Side-chain swaps in a minibinder against a DUF4468 protein

A lysine on a strand of the target, a DUF4468 domain-containing protein from Bacteroidota, lay within reach of both helices of a 63-residue minibinder. All structures and outcomes described here came from computation, and none from experiment.

Target: MKKIFQLLLVLCLPVAAHAQYFELTPDGFVNASDPSKKYVVLEFPDNDQKQAYDKVDQYFQSVTGKTYDVVRVPNDRISATATEKIEALAGIFKRPYDTQYTLTIRFKDGRIRIDAPSIDQMSAEDGKLRLYPTEPQKGVDAYFIFGKDGKVKNNPGKENLEEFFNDFVNEIIAVFKTSDGQDDDDDDW

Starting binder: QRERREIIALVDRLLRRLRMRQRRMDERARRGGRGREASDNAEFAVIRAYRQLRRIRFELLAQ

Folding the sequences together gives this model.
Amino acid sequence: MKKIFQLLLVLCLPVAAHAQYFELTPDGFVNASDPSKKYVVLEFPDNDQKQAYDKVDQYFQSVTGKTYDVVRVPNDRISATATEKIEALAGIFKRPYDTQYTLTIRFKDGRIRIDAPSIDQMSAEDGKLRLYPTEPQKGVDAYFIFGKDGKVKNNPGKENLEEFFNDFVNEIIAVFKTSDGQDDDDDDW
Amino acid sequence: QRERREIIALVDRLLRRLRMRQRRMDERARRGGRGREASDNAEFAVIRAYRQLRRIRFELLAQ
Repeated sequence: MKKIFQLLLVLCLPVAAHAQYFELTPDGFVNASDPSKKYVVLEFPDNDQKQAYDKVDQYFQSVTGKTYDVVRVPNDRISATATEKIEALAGIFKRPYDTQYTLTIRFKDGRIRIDAPSIDQMSAEDGKLRLYPTEPQKGVDAYFIFGKDGKVKNNPGKENLEEFFNDFVNEIIAVFKTSDGQDDDDDDW
Repeated sequence: QRERREIIALVDRLLRRLRMRQRRMDERARRGGRGREASDNAEFAVIRAYRQLRRIRFELLAQ
């Protein structure tokens, strides 16, 4: 009983309005606090470069229900590619778009840099439906998040993409908070 | 502490089950050719549940 009540209190803590790290624009994702930047920097002063690299590398290897294809530059950079289903419009209908994306994280003593997410492809119905960020001046047979004038045409797609990648940033932050508490020093581990 | 770890382990089991269900739904949709609207609604529910559990998970870790 008390355990369930404590869980509900945690869940009712309004998901403390998590900072919006990235915003999707017609030119791709940008830093929501400084749109001139296509990255965010997170400070973790208790971690040197190698410690930060190892924590993020372990995250990409251990995400439940997801497999990342990872390219590593040891201690310096990780580039991780995966697919996620994102709800977005196809005209007036909602469809689950298979969204291939790439995340790049760079490491220095005391901080990490998360580059703005790259959306490599969004497709639905076995590739018959394509969704692109911005409608080109030449017409193509596809759907778009932003029109030629920069106006949002696919608001669910924009919101769900932003939510997904900002959730990722929060998952990384959580990794740094919890792994500082592990203290099993031996292999009984 | 210990209760939090047990809840996270439960969340991880549920996340795995949701992903397995999603894969089975995708496979049936490709082969069955049934109505898109009904299949999409069920799949959206699984997608949303997975996302919500991911958020619960990182909120618990961030305490």

That lysine was K85. The binder's second helix ran past it and the neighbouring K94, R95 and P96, then along an acidic target helix bearing E163, D167 and E171. Each variant below combined swaps in the binder and was built on the running best.

The first variant was R19K/E59D. On the binder's first helix, R19 had formed a salt bridge with target E84 and a hydrogen bond to the G65 backbone, while E59, on the second, had bonded to target H18. The pair weakened predicted binding and was dropped. D59 kept its bond, but K19 merely rested against G65, so the lost polar links at position 19 may explain the decline.

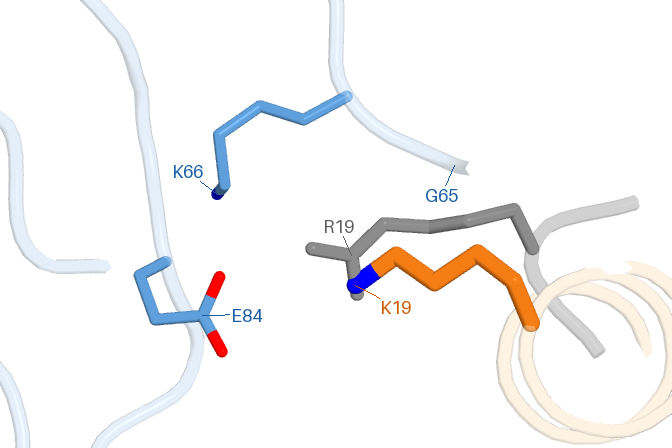
R19K beside target G65, K66 and E84, with the old side chain gray, the new one orange and target residues blue. Only one of the repeated predictions is pictured each time, with dashes for its possible hydrogen bonds; the text follows the consensus of the predictions, so the two can differ.

E43Q/F44L altered the second helix, where E43 had paired with target K85 and F44 had lain across target E87, K94, R95 and P96. It yielded a binder predicted to grip more firmly, which became the running best. L44 covered the same patch, Q43 only grazed K85 and P96, and binder R30 gained a salt bridge to target D98. Leucine may have fitted better, or position 43 may have preferred no charge; neither swap was tested alone.

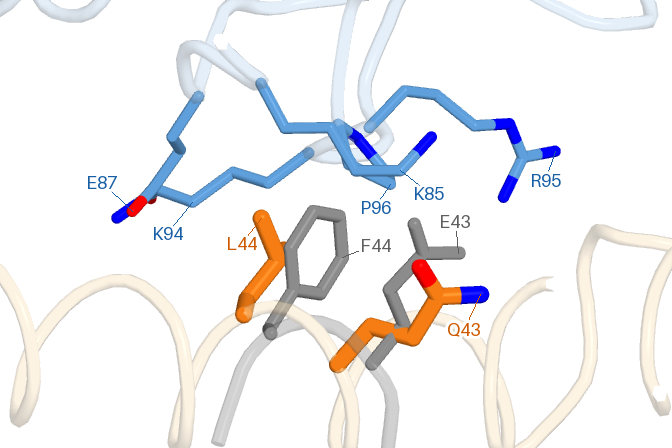
E43Q and F44L with target K85, E87, K94, R95 and P96.

In E3V/I47E, the binder's E3 had only brushed the start of the target chain, whereas I47, midway along the second helix, had leaned on target K85. The model indicated that recognition was probably greatly impaired. V3 made no lasting contact, and E47 still met K85 but sat near target E84. Repulsion between these acids was a plausible cause.

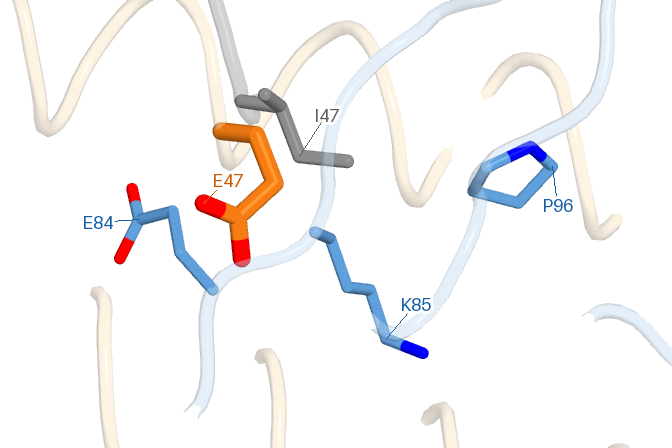
I47E with target E84, K85 and P96.

R55S/F58L replaced an arginine that had bridged to target E163 and D167, and a ring that had covered target H18, D167, N170 and E171. Predicted affinity afterwards was about unchanged. S55 gave up the salt bridges, while L58 stayed on the acidic helix. Those bridges were apparently dispensable, perhaps because water competes well for surface charges.

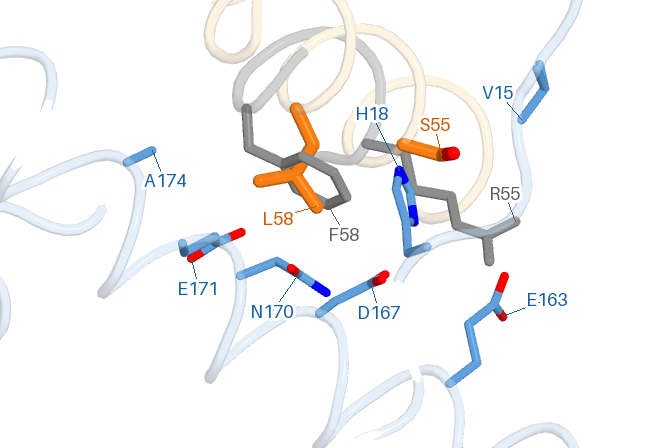
R55S and F58L with target residues including H18, E163, D167, N170 and E171.

R34I/E59D changed a binder loop residue with no regular partner, along with the glutamate bonded to target H18. This variant was computed to bind much like the running best. I34 stayed free and D59 preserved the hydrogen bond, suggesting that either length of acid would serve.

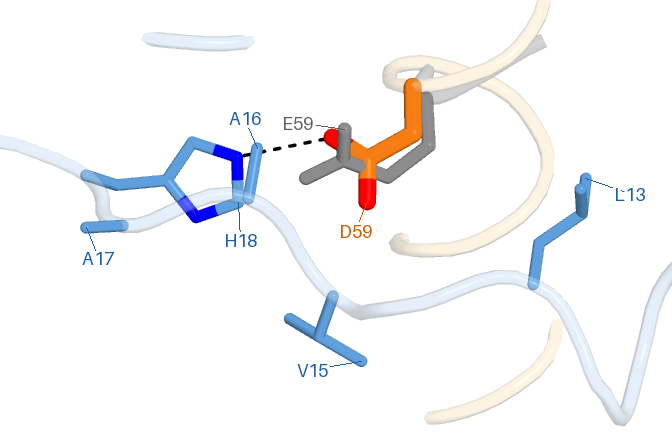
E59D with target L13, V15, A16, A17 and H18.

R19K/Q43L involved the arginine bridged to target E84 and the glutamine skimming target K85 and P96. Introduced into the running best, it produced essentially no net change in modelled binding. L43 settled against K85 and P96, and this time K19 held on to E84. The salt bridge may therefore have mattered more than which basic residue supplied it.

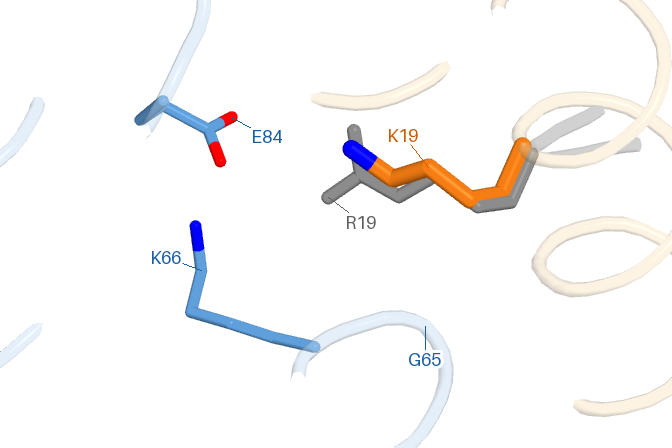
R19K near target G65, K66 and E84.

Next came L15F/R48E. On the first helix, L15 had made slight contact with target T64; on the second, R48 had paired with target E87, close to K94. The swaps sharply weakened predicted binding. F15 pressed against T64, but E48 found no stable partner. Reversing the charge opposite E87 was the likelier cause, although the bulkier F15 could have contributed.

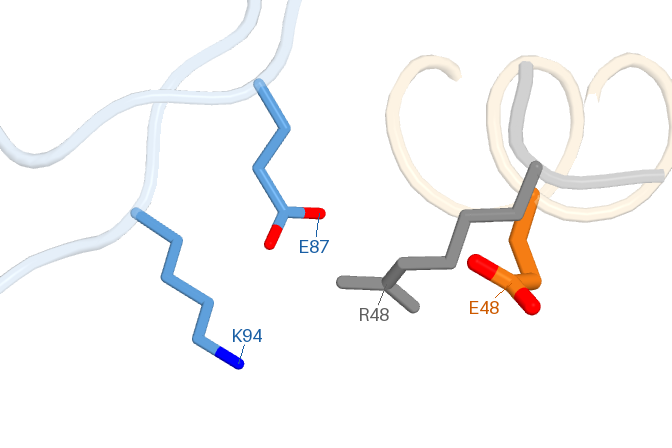
R48E with target E87 and K94.

Y50K/E59Y exchanged second-helix residues that had hydrogen-bonded to the target, Y50 to the T64 backbone and E59 to H18. The resulting binder was expected to grip far less firmly, and it shifted on the target. Y59 lost steady contact, and K50 bridged to target E84 while binder R19 let go of it. The new lysine may have competed for that acid, though the effects of the two swaps could not be separated.

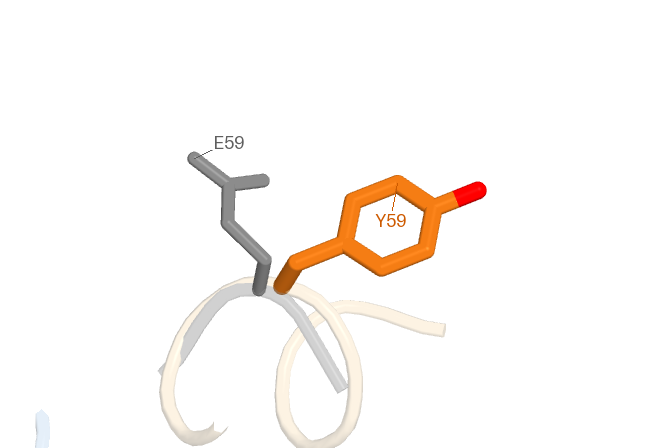
E59Y, with the earlier binder overlaid on the new pose and no target residue near enough to draw.

Q43F/F58Y put a ring where glutamine had grazed target K85 and P96, and added a hydroxyl to the ring lying on the target's acidic helix. Per the model, recognition probably remained intact. F43 lay against K85 and P96, and Y58 added a hydrogen bond to target D167. The extra contacts brought no evident benefit, and the running best stood.

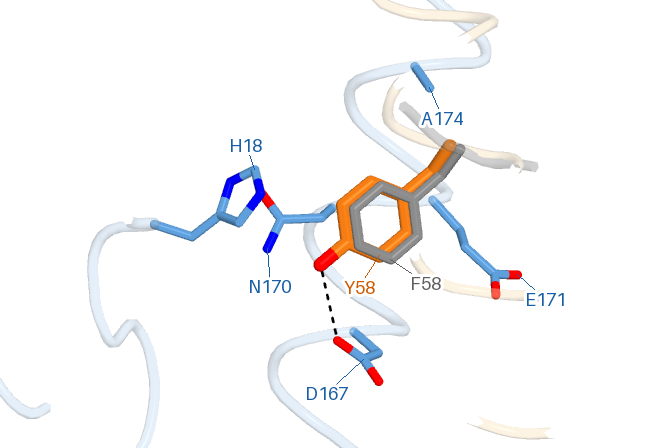
F58Y with target H18, D167, N170, E171 and A174.

R5N/L61S acted near the binder's two ends, where R5 had paired with D185 in the target's acidic tail and L61 had rested on target A174 and T178. Computed affinity stayed about level. N5 lost the pairing and S61 scarcely reached the target, which suggested that neither original contact bore much load.

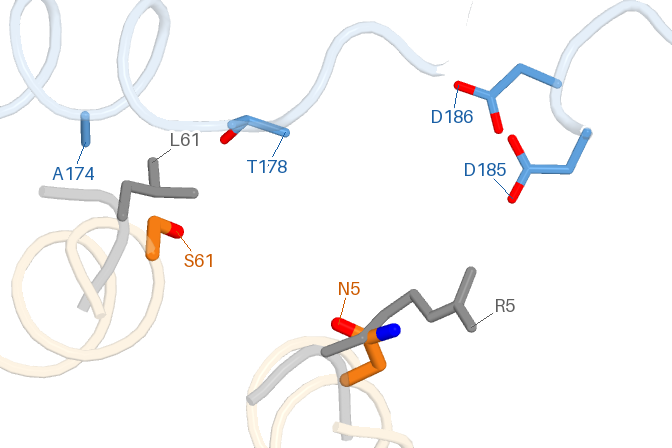
L61S and R5N with target A174, T178, D185 and D186.

R34M/I47N combined the free loop position with the isoleucine on target K85. This variant was predicted to be a much weaker binder than the running best. M34 remained unengaged, while N47 hydrogen-bonded to the K85 backbone. As with I47E, binder D26 stopped packing against K85 and binder R30 lost target D98. Since variants with a charged and a neutral polar replacement both fared badly, position 47 probably needed a hydrophobic side chain against the lysine's carbon stem.

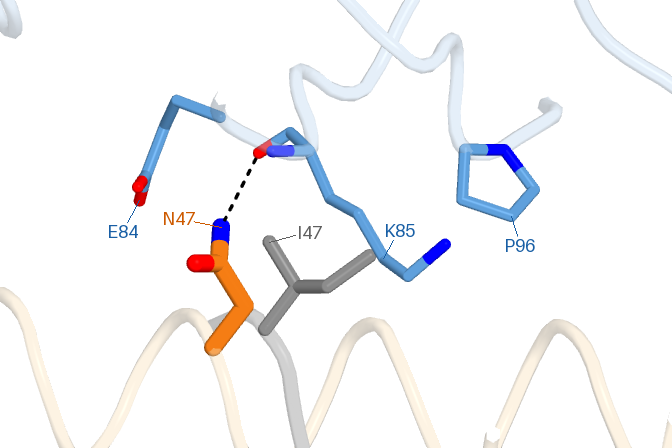
I47N with target E84, K85 and P96.

R23Q/R36A removed two binder arginines: R23 had just reached target G65, and R36 had lain against the like-charged target R95. Together the swaps produced no appreciable change in predicted binding. Neither new residue kept a steady contact. Any relief from repulsion may have been offset by lost packing.

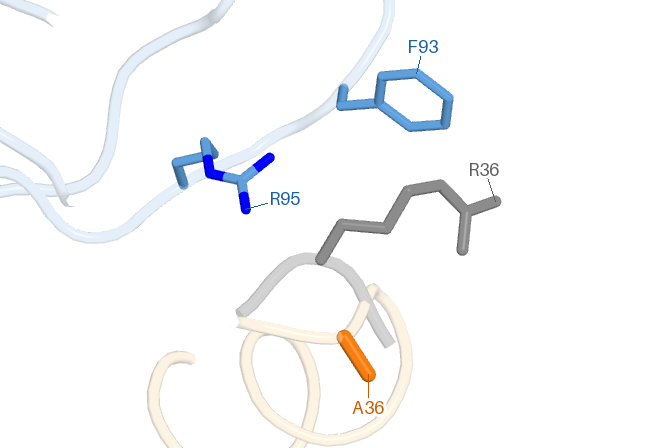
R36A with target F93 and R95.

R5E/R23H, both on the first helix, reversed the charge that had faced target D185 and replaced the arginine near target G65. It left modelled binding roughly as it was. Neither E5 nor H23 engaged the target, further evidence that these positions were peripheral.

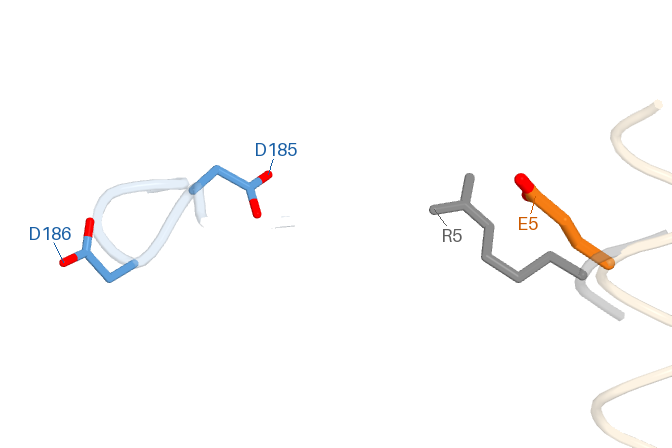
R5E with target D185 and D186.

F58I/A62L lay toward the end of the second helix. F58 had covered target H18, D167, N170 and E171, while the small A62 had hardly reached target A174, K177 and T178. The swaps gave a binder predicted to hold the target more firmly, and it became the running best. I58 left H18 but kept the rest of its patch. L62 nestled against target I173 and A174, and its backbone hydrogen-bonded to K177. Because earlier variants at position 58 had been neutral, the added hydrophobic contact at 62 seemed the likelier source, though no variant isolated it.

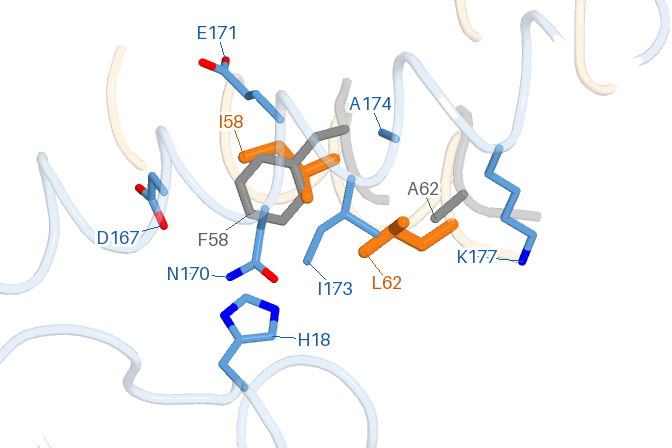
F58I and A62L with target H18, D167, N170, E171, I173, A174 and K177.

R19K/R51K shortened two basic binder residues. R19 had bridged to target E84, and R51 had bridged to target E163 while touching F164. In the model, recognition was probably unaffected. Both lysines kept the salt bridges, and K51 traded F164 for a hydrogen bond to target N160, so positive charge seemed sufficient here.

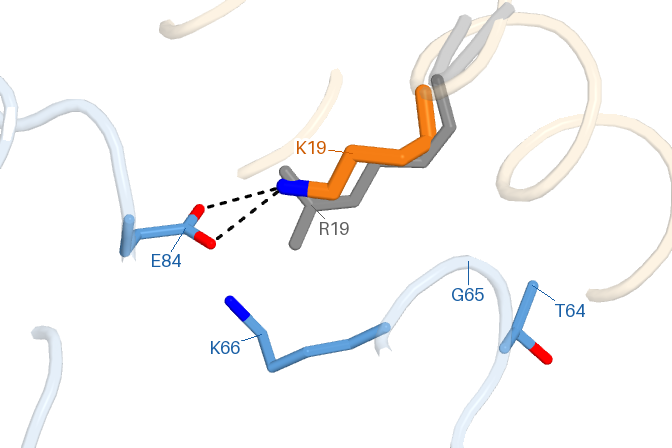
R19K with target T64, G65, K66 and E84.

The best design overall carried E43Q/F44L/F58I/A62L. It was predicted to bind far better than the starting binder, with a confidently modelled interface.

Final binder: QRERREIIALVDRLLRRLRMRQRRMDERARRGGRGREASDNAQLAVIRAYRQLRRIRIELLLQ

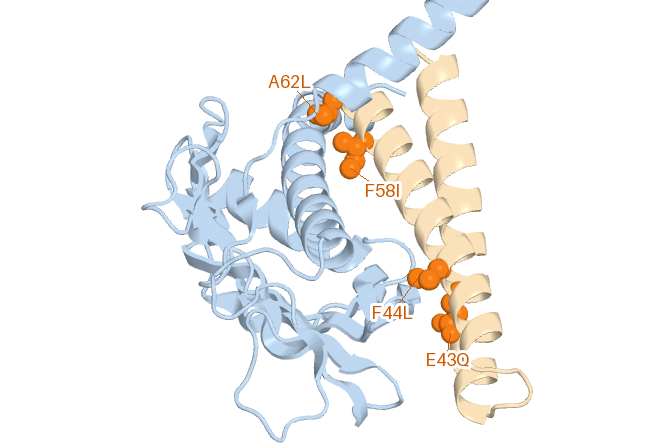
The whole final complex, with the target pale blue, the binder pale orange and the side chains that differ from the start as orange spheres.

Against this target, the predictions favored hydrophobic contacts flanked by positive charges. On the target's strands, that meant isoleucine at binder position 47 against K85, leucine at 44 over E87 and K94 to P96, and an uncharged residue at 43. Basic side chains at binder positions 48 and 19 appeared to be wanted for target E87 and E84. Along the target helix, the favored design had isoleucine at 58, a tolerant position, and leucine at 62 reaching target I173 and A174, while either arginine or lysine served at 51. Binder positions 5, 23, 34, 36, 55 and 61 accepted the swaps tried. With the caution that every swap came paired with another, the predictions argued against a polar residue at 47, an acid at 48, the Y50K/E59Y combination, and changes that separated position 19 from target E84.